# A Minibinder Against a Vibrionales Lipoprotein

The starting design was a 91-residue helical minibinder directed at a lipoprotein from Vibrionales. All structures and binding outcomes described here were computed, not measured.

Target (possibly a single domain): MIFTPSSQPVEHGPALCDALKDFLIANKSTFQDKLIPDLSYIDDMAHNVNGIEIQSVNHLAENRYQIEYSYDWELFLGCSDINQSGTGHDHIRFTLDPEGQINMEYLFPDELDTSDEL

Starting design: NLYIIMRNLKIVRRIRAKVKFYLWRLYRYEGESLSFYYDLLKLAEDLYNEALEHYKNVENKKFKEMYARNIVKAAKLIGMIEEKIREVKAQ

A model of the two together, with the target as the first chain:
């Protein structure tokens, strides 16, 4: 995912955050599914509605930024009229390289093996 | 029996998803609150005991193996949380 800044070289800082936020919102369909946890921890019938909502982008240091976001979920209880819903909140960090590539920090710590080896 | 198979697939999936979610929360938490770590520890311990109970009660060898793997993962998660608690207390 390539962000095209208005000027080169890229000047990192809080001033870039609004442009980054707009770009991420416009392209959220390419990455948002990776930012939503497996909702089976709630119930097998729980599912995300409307992807993610990007709340803010913040500059951390140098070329590193943080996205704060939410995701809504709904649960339909089968033969019941009961409908449950909720909102999860999380953040993810990324780096922006000189070519404008956004590198999301999706990975879990290496000291835990993948939980789905089987 | 299809009902038993489907039920165990559902339970195993949820336990696995909870392990992943609690790990996700632990990894991303940047504070030093003992309350956070103790709350997460309680959740991980409950998950460990749930997986163990299903392991004990299931007869199908494949599901026993799947529950056993999640018991191990929950035990690892518990150990990581306990280490964080020790680190915070040592400050």
């Amino acid at each position: 995912m390539i962000f095209t800044p208005s000027s080169q070289p890229v000047e990192h800082g809080p001033a870039l955050c609004d442009a980054l936020k707009d770009f991420l919102i416009a392209n959220k369909s390419t990455f948002q599914d990776k930012l939503i946890p497996d909702l089976s921890y709630i119930d097998d019938m729980a599912h995300n509605v409307n992807g993610i909502e990007i709340q803010s982008v913040n500059h951390l240091a140098e070329n590193r930024y943080q996205i704060e976001y939410s995701y809504d979920w709904e649960l339909f209880l089968g033969c019941s009229d009961i409908n449950q819903s909720g909102t999860g909140h999380d953040h993810i960090r990324f780096t922006l390289d000189p070519e404008g590539q956004i590198n999301m920090e999706y990975l879990f710590p290496d000291e835990l093996d993948t939980s789905d080896e089987l | 029996n299809l009902y038993i198979i489907m039920r165990n697939l559902k339970i195993v999936r949820r336990i696995r998803a909870k392990v992943k979610f609690y790990l996700w929360r632990l990894y991303r938490y940047e504070g030093e609150s003992l309350s956070f770590y103790y709350d997460l520890l309680k959740l991980a311990e409950d998950l460990y005991n749930e997986a163990l109970e299903h392991y004990k009660n299931v007869e199908n060898k494949k599901f026993k193996e799947m529950y056993a793997r999640n018991i191990v993962k929950a035990a690892k998660l518990i150990g990581m949380i306990e280490e964080k608690i020790r680190e915070v207390k040592a400050q």

The binder laid helix 1 across a largely acidic, loop-rich surface. Its residues from K10 to F21 mainly met the target's P37–D44 loop, while W24 lay against target L35, D90 and F108. Binder R28 and E30 formed salt bridges with target D90 and R93, respectively. Each trial altered the template, meaning the best design so far.

## 1. A17→T, K73→T, M80→I

Binder A17 rested against target D38, S40 and Y41, while K73 and M80, in helix 3, grazed the target's C-terminal stretch. The variant was expected to bind more weakly than the template. It had no reliable pose, so crowding by the branched threonine was only a possible cause.

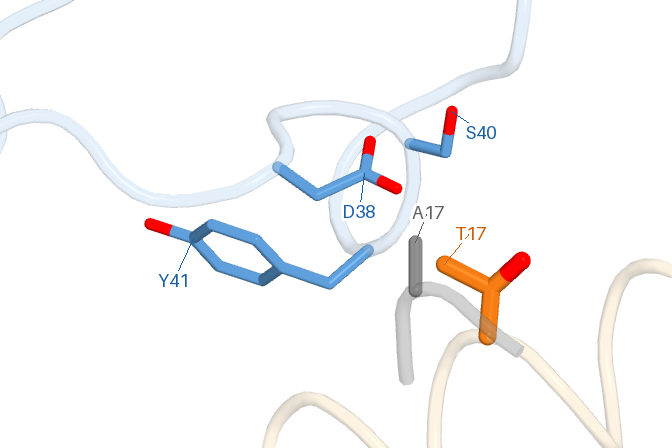
A17→T beside target D38, S40 and Y41, with the old side chain gray, the new one orange and target residues blue. These views use one predicted model apiece and draw its polar contacts as dashes; a bond that most other predictions lack is treated as absent in the text.

## 2. A17→G, K20→N, K73→R

Binder A17 faced target D38, S40 and Y41, nearby K20 lacked a steady partner, and K73 brushed target T114 and D116. The substitutions seemed to help predicted binding and were kept. G17 only skimmed the loop, N20 hydrogen-bonded to target D38 and the D113 backbone, and R73 to the target's E111 backbone. Removing a methyl group may have let these neighbors approach.

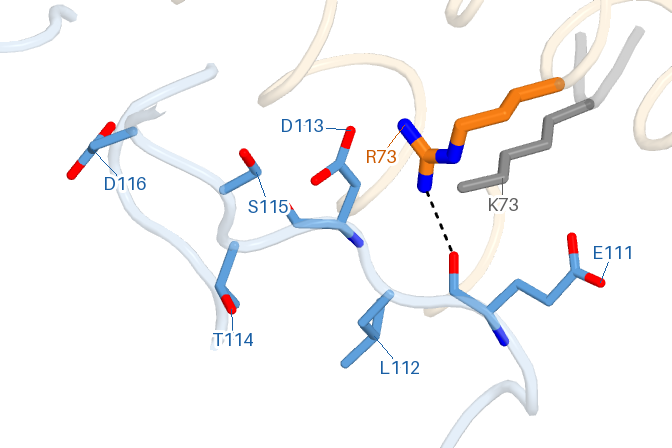
K73→R beside target E111 through D116.

## 3. R13→K, G17→T, L23→R

In helix 1, R13 paired with target D116, G17 skimmed the loop, and L23 touched target P109. The resulting binder was predicted to grip far less firmly than the template. No dependable pose emerged, though threonine at 17 was again a suspect.

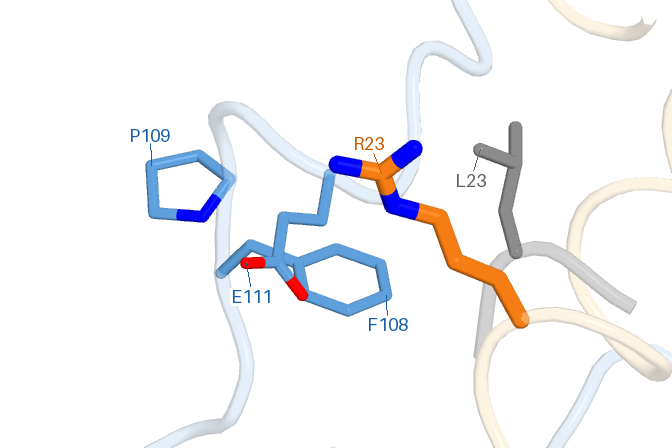
L23→R near target F108, P109 and E111.

## 4. R16→K, F21→L

Binder R16 engaged target D113, S115 and D116, while F21 lay on target P37 and Y41. The computed advantage went to the template by a wide margin. The variant could not be placed reliably; losing the guanidinium group, the aromatic ring or both may have been responsible.

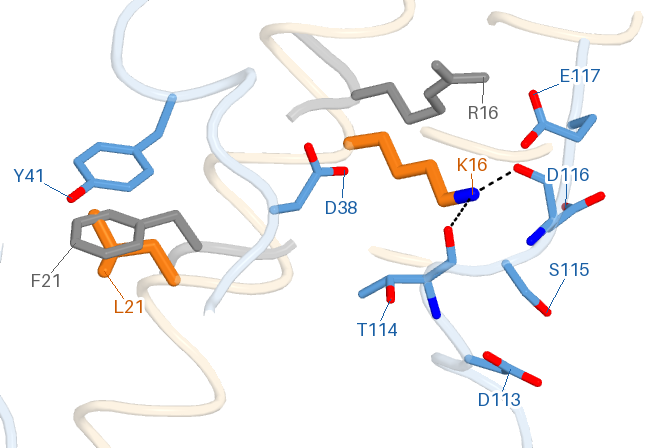
R16→K and F21→L near target D38, Y41 and D113 through E117.

## 5. L9→M, R14→L

Early in helix 1, L9 touched target L118 and R14 paired with target D43. So edited, the binder was predicted to bind more strongly, and it became the template. M9 scarcely reached target L118, but L14 settled on target Y41. Covering that ring plausibly outweighed losing a salt bridge, and binder R69 also gained one with target D116.

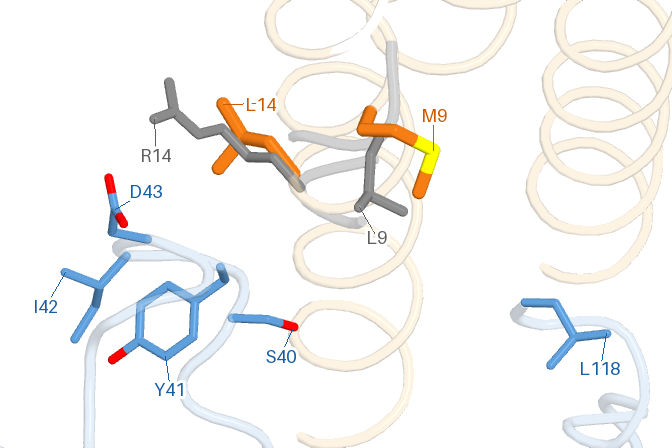
R14→L and L9→M near target Y41, D43 and L118.

## 6. N20→K, R69→K

Binder N20 hydrogen-bonded to target D38, and R69, in helix 3, paired with target D116. One would have expected tighter binding from this variant, which replaced the template. K69 had no lasting contact, but the restored K20 formed a salt bridge with target D38, suggesting that a positive charge suited this carboxylate better than an amide did.

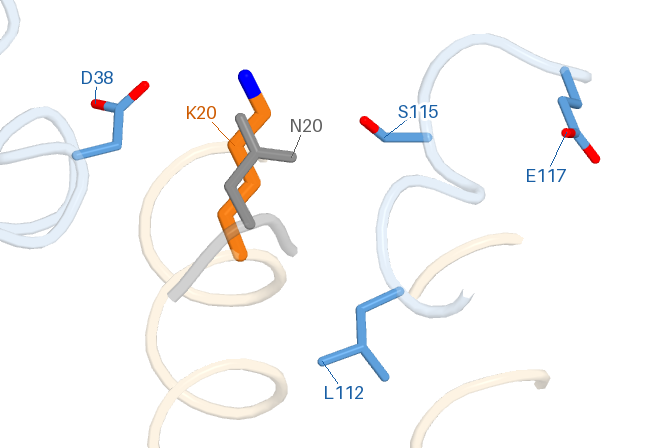
N20→K near target D38, L112, S115 and E117.

## 7. F21→Y, E30→Q, N49→K

Binder F21 covered target P37 and Y41, while N49, in helix 2, had no steady contact. The binder's loop residue E30 paired with target R64 and R93 but lay near E105. The substitutions appeared to improve modelled binding and were carried forward.

Y21 kept the same partners, K49 stayed free, and Q30 met target Y106. Binder L23 gained contact with target F108, and R28 with target I92 and L107. Relieving repulsion from target E105 may have helped this end settle.

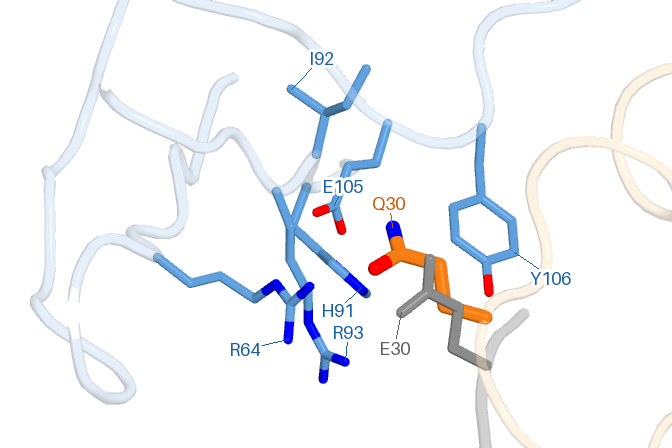
E30→Q among target R64, R93, E105 and Y106.

## 8. L23→F, R28→I, Q30→M

Binder L23 touched target F108 and L118, and Q30 touched target Y106. R28, ending helix 1, paired with target D90, hydrogen-bonded to Y69 and the H91 backbone, and lay along I92 and L107. The substitutions yielded a much looser predicted grip than the template's. F23 moved to target L112, I28 to target Y106, and M30 to target R64, E105 and L107. Isoleucine's inability to replace arginine's polar bonds probably contributed.

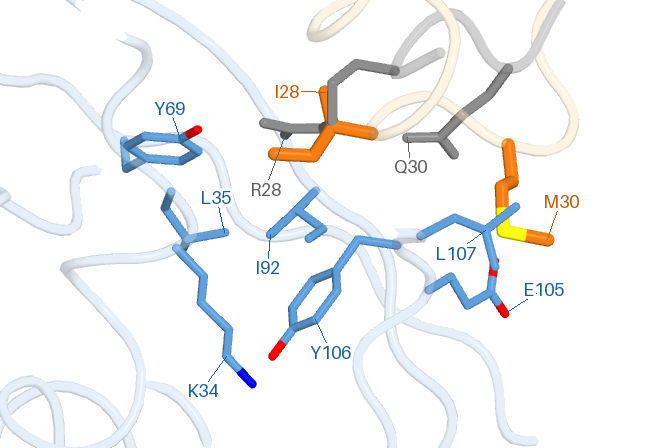
R28→I and Q30→M near target Y69, I92 and E105 through L107.

## 9. G17→F, K20→A

Binder G17 grazed target S40 and Y41, while K20 linked target D38 and the D113 backbone. The prediction strongly favored the template. F17 pressed on target S40 and Y41, A20 merely brushed target L112, and the binder shifted, losing contacts with target D44. Added bulk and lost charge could each have unseated the helix.

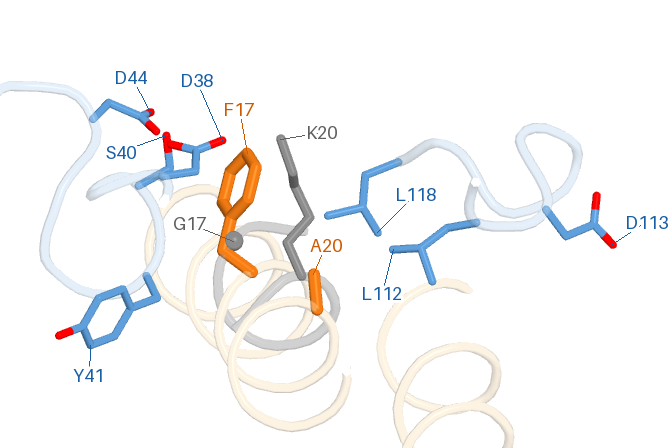
G17→F and K20→A near target D38, S40, Y41 and L112.

## 10. R16→W, K20→R, M80→W

Binder R16 hydrogen-bonded to the target backbone at S115 and L118, K20 held target D38 and D113, and M80 touched target L118. With these substitutions, the binder was expected to bind far less strongly than the template. R20 kept the salt bridge, W16 lay on target T114 and E117, and W80 on target L112. This packing apparently could not repay the lost backbone hydrogen bonds.

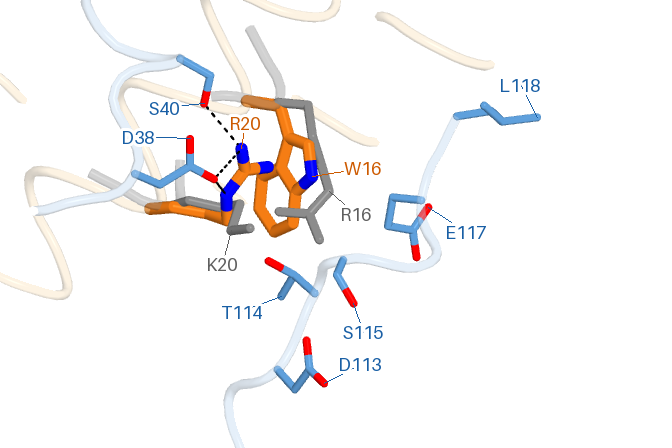
K20→R and R16→W near target D38, S40, T114 and E117.

## 11. R28→M, Q30→M

Binder R28 held the polar network around target D90, and Q30 rested on target Y106. The variant was expected to bind much more weakly than the template. M28 touched target L35 and I92, and M30 target E105 and L107. A long, flexible side chain at 28 seemed insufficient without a polar tip.

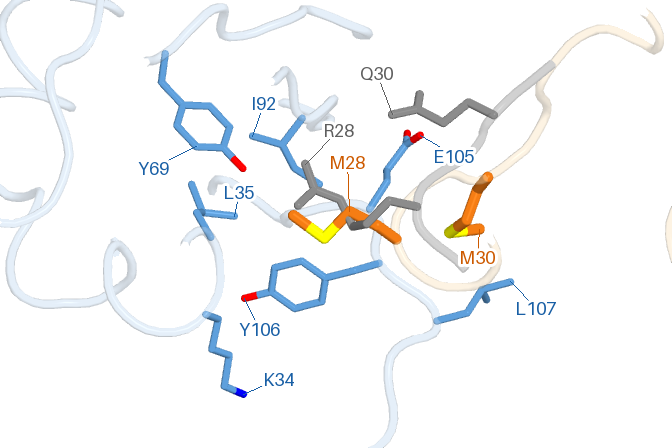
R28→M and Q30→M near target L35, I92, E105 and L107.

## 12. R28→Q, G79→A

Binder R28 bonded to target Y69, D90 and H91, whereas G79, in helix 3, had no regular partner. The pair seemed to hurt predicted binding severely. A79 remained unengaged, and Q28 made only glancing contacts. Although polar, glutamine probably lacked the necessary reach and charge.

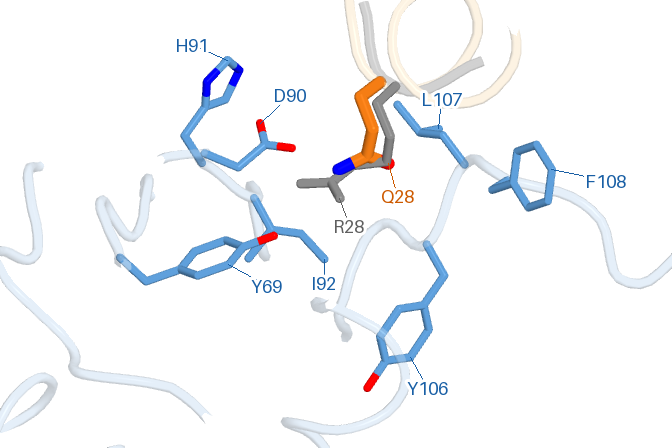
R28→Q near target Y69, D90, H91 and L107.

## 13. R13→L, R28→V

Binder R13 and R28 formed salt bridges with target D44 and D90, respectively. Replacing them gave a binder predicted to hold less firmly than the template. L13 still touched target D44, while V28 made little contact. Binder Y21 and R25 engaged target D90 instead, perhaps softening the loss, although the R25 bridge also appeared in variants that fared worse.

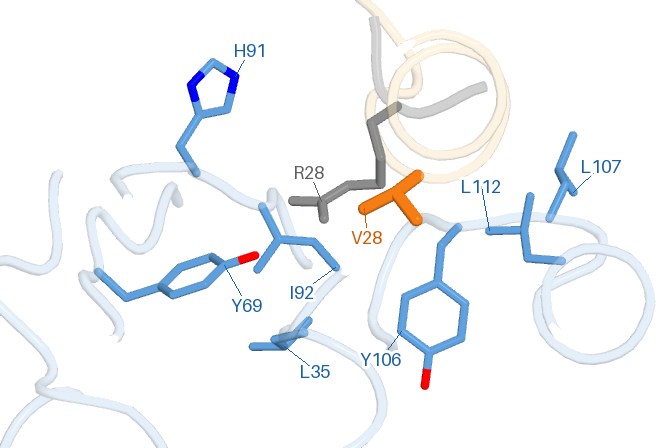
R28→V near target Y69, I92 and Y106.

## 14. L14→H, G17→F, K18→L

Binder L14 and K18 lay against target Y41, with G17 just touching it. In computed binding, the template held a large advantage. H14 hydrogen-bonded to that tyrosine's backbone, and F17 and L18 both contacted the residue, but binder K10 lost its bridges to target D43 and D44. Phenylalanine may have propped the helix away from the loop.

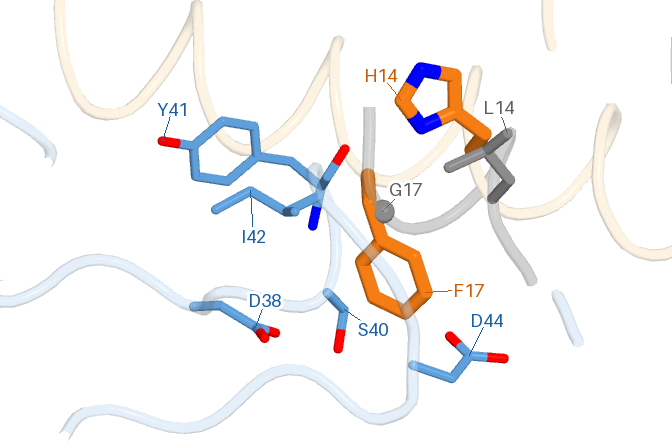
G17→F and L14→H near target S40, Y41 and D44.

## 15. L14→Q, W24→Y

Binder L14 covered target Y41, and W24 nestled among target L35, I36, P37 and F108. Thus altered, the binder was predicted to bind far less strongly than the template. It changed position, with Q14 bonding to the target's I42 backbone and Y24 moving to target P109. The smaller ring probably filled the hydrophobic site poorly, though losing leucine could also have mattered.

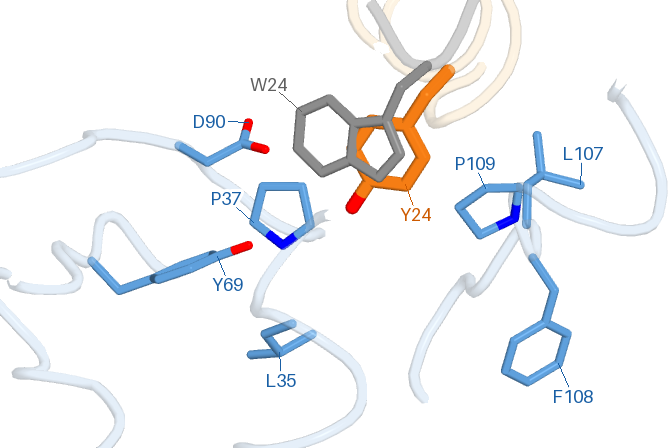
W24→Y near target L35, P37, F108 and P109.

## 16. R28→A, Y29→F

Binder R28 was anchored at target D90, while the adjoining loop residue Y29 brushed target Y106. One would have expected far weaker binding than the template's. In a displaced pose, A28 met target Y106, F29 covered target D90, H91 and I92, and binder L23 and W24 left target F108. The arginine may therefore have helped keep the helix in register.

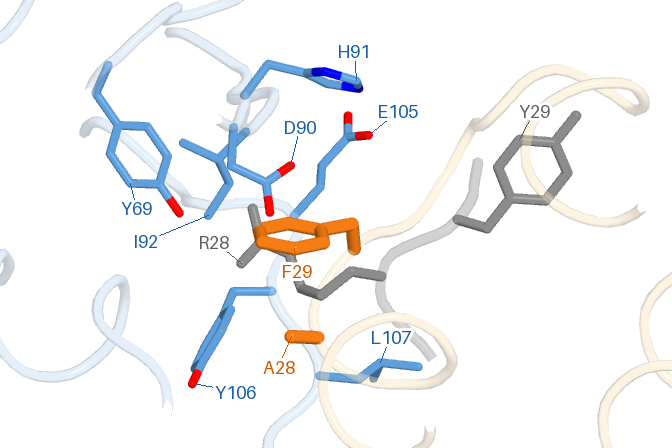
R28→A and Y29→F near target D90, H91, I92 and Y106.

## What the target favored

The best design came from trial 7 and was predicted to bind far better than the start. It carried L9→M, R14→L, A17→G, F21→Y, E30→Q, N49→K, R69→K and K73→R.

Final design: NLYIIMRNMKIVRLIRGKVKYYLWRLYRYQGESLSFYYDLLKLAEDLYKEALEHYKNVENKKFKEMYAKNIVRAAKLIGMIEEKIREVKAQ

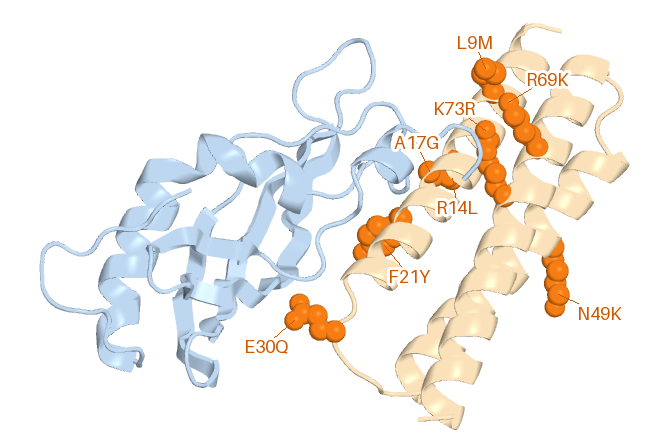
The final complex, with the target pale blue, the binder pale orange and side chains that differ from the start as orange spheres.

Because substitutions came in groups, individual preferences remained inferences. The predictions favored a helix 1 with hydrophobic and aromatic contacts: leucine at 14 and a ring at 21 against target Y41, and L23, W24 and Y27 around target F108. Basic side chains complemented these, with K10 and R13 at target D44, K20 at target D38, and R16 and helix 3's R73 along the target's tail. The most consistently supported was arginine at 28, facing target D90. Glycine at 17 and neutral glutamine at 30 completed the fit.

The predictions disfavored variants that added bulk at 17, shrank the ring at 24, removed the ring at 21, or replaced the arginine at 16 or 28.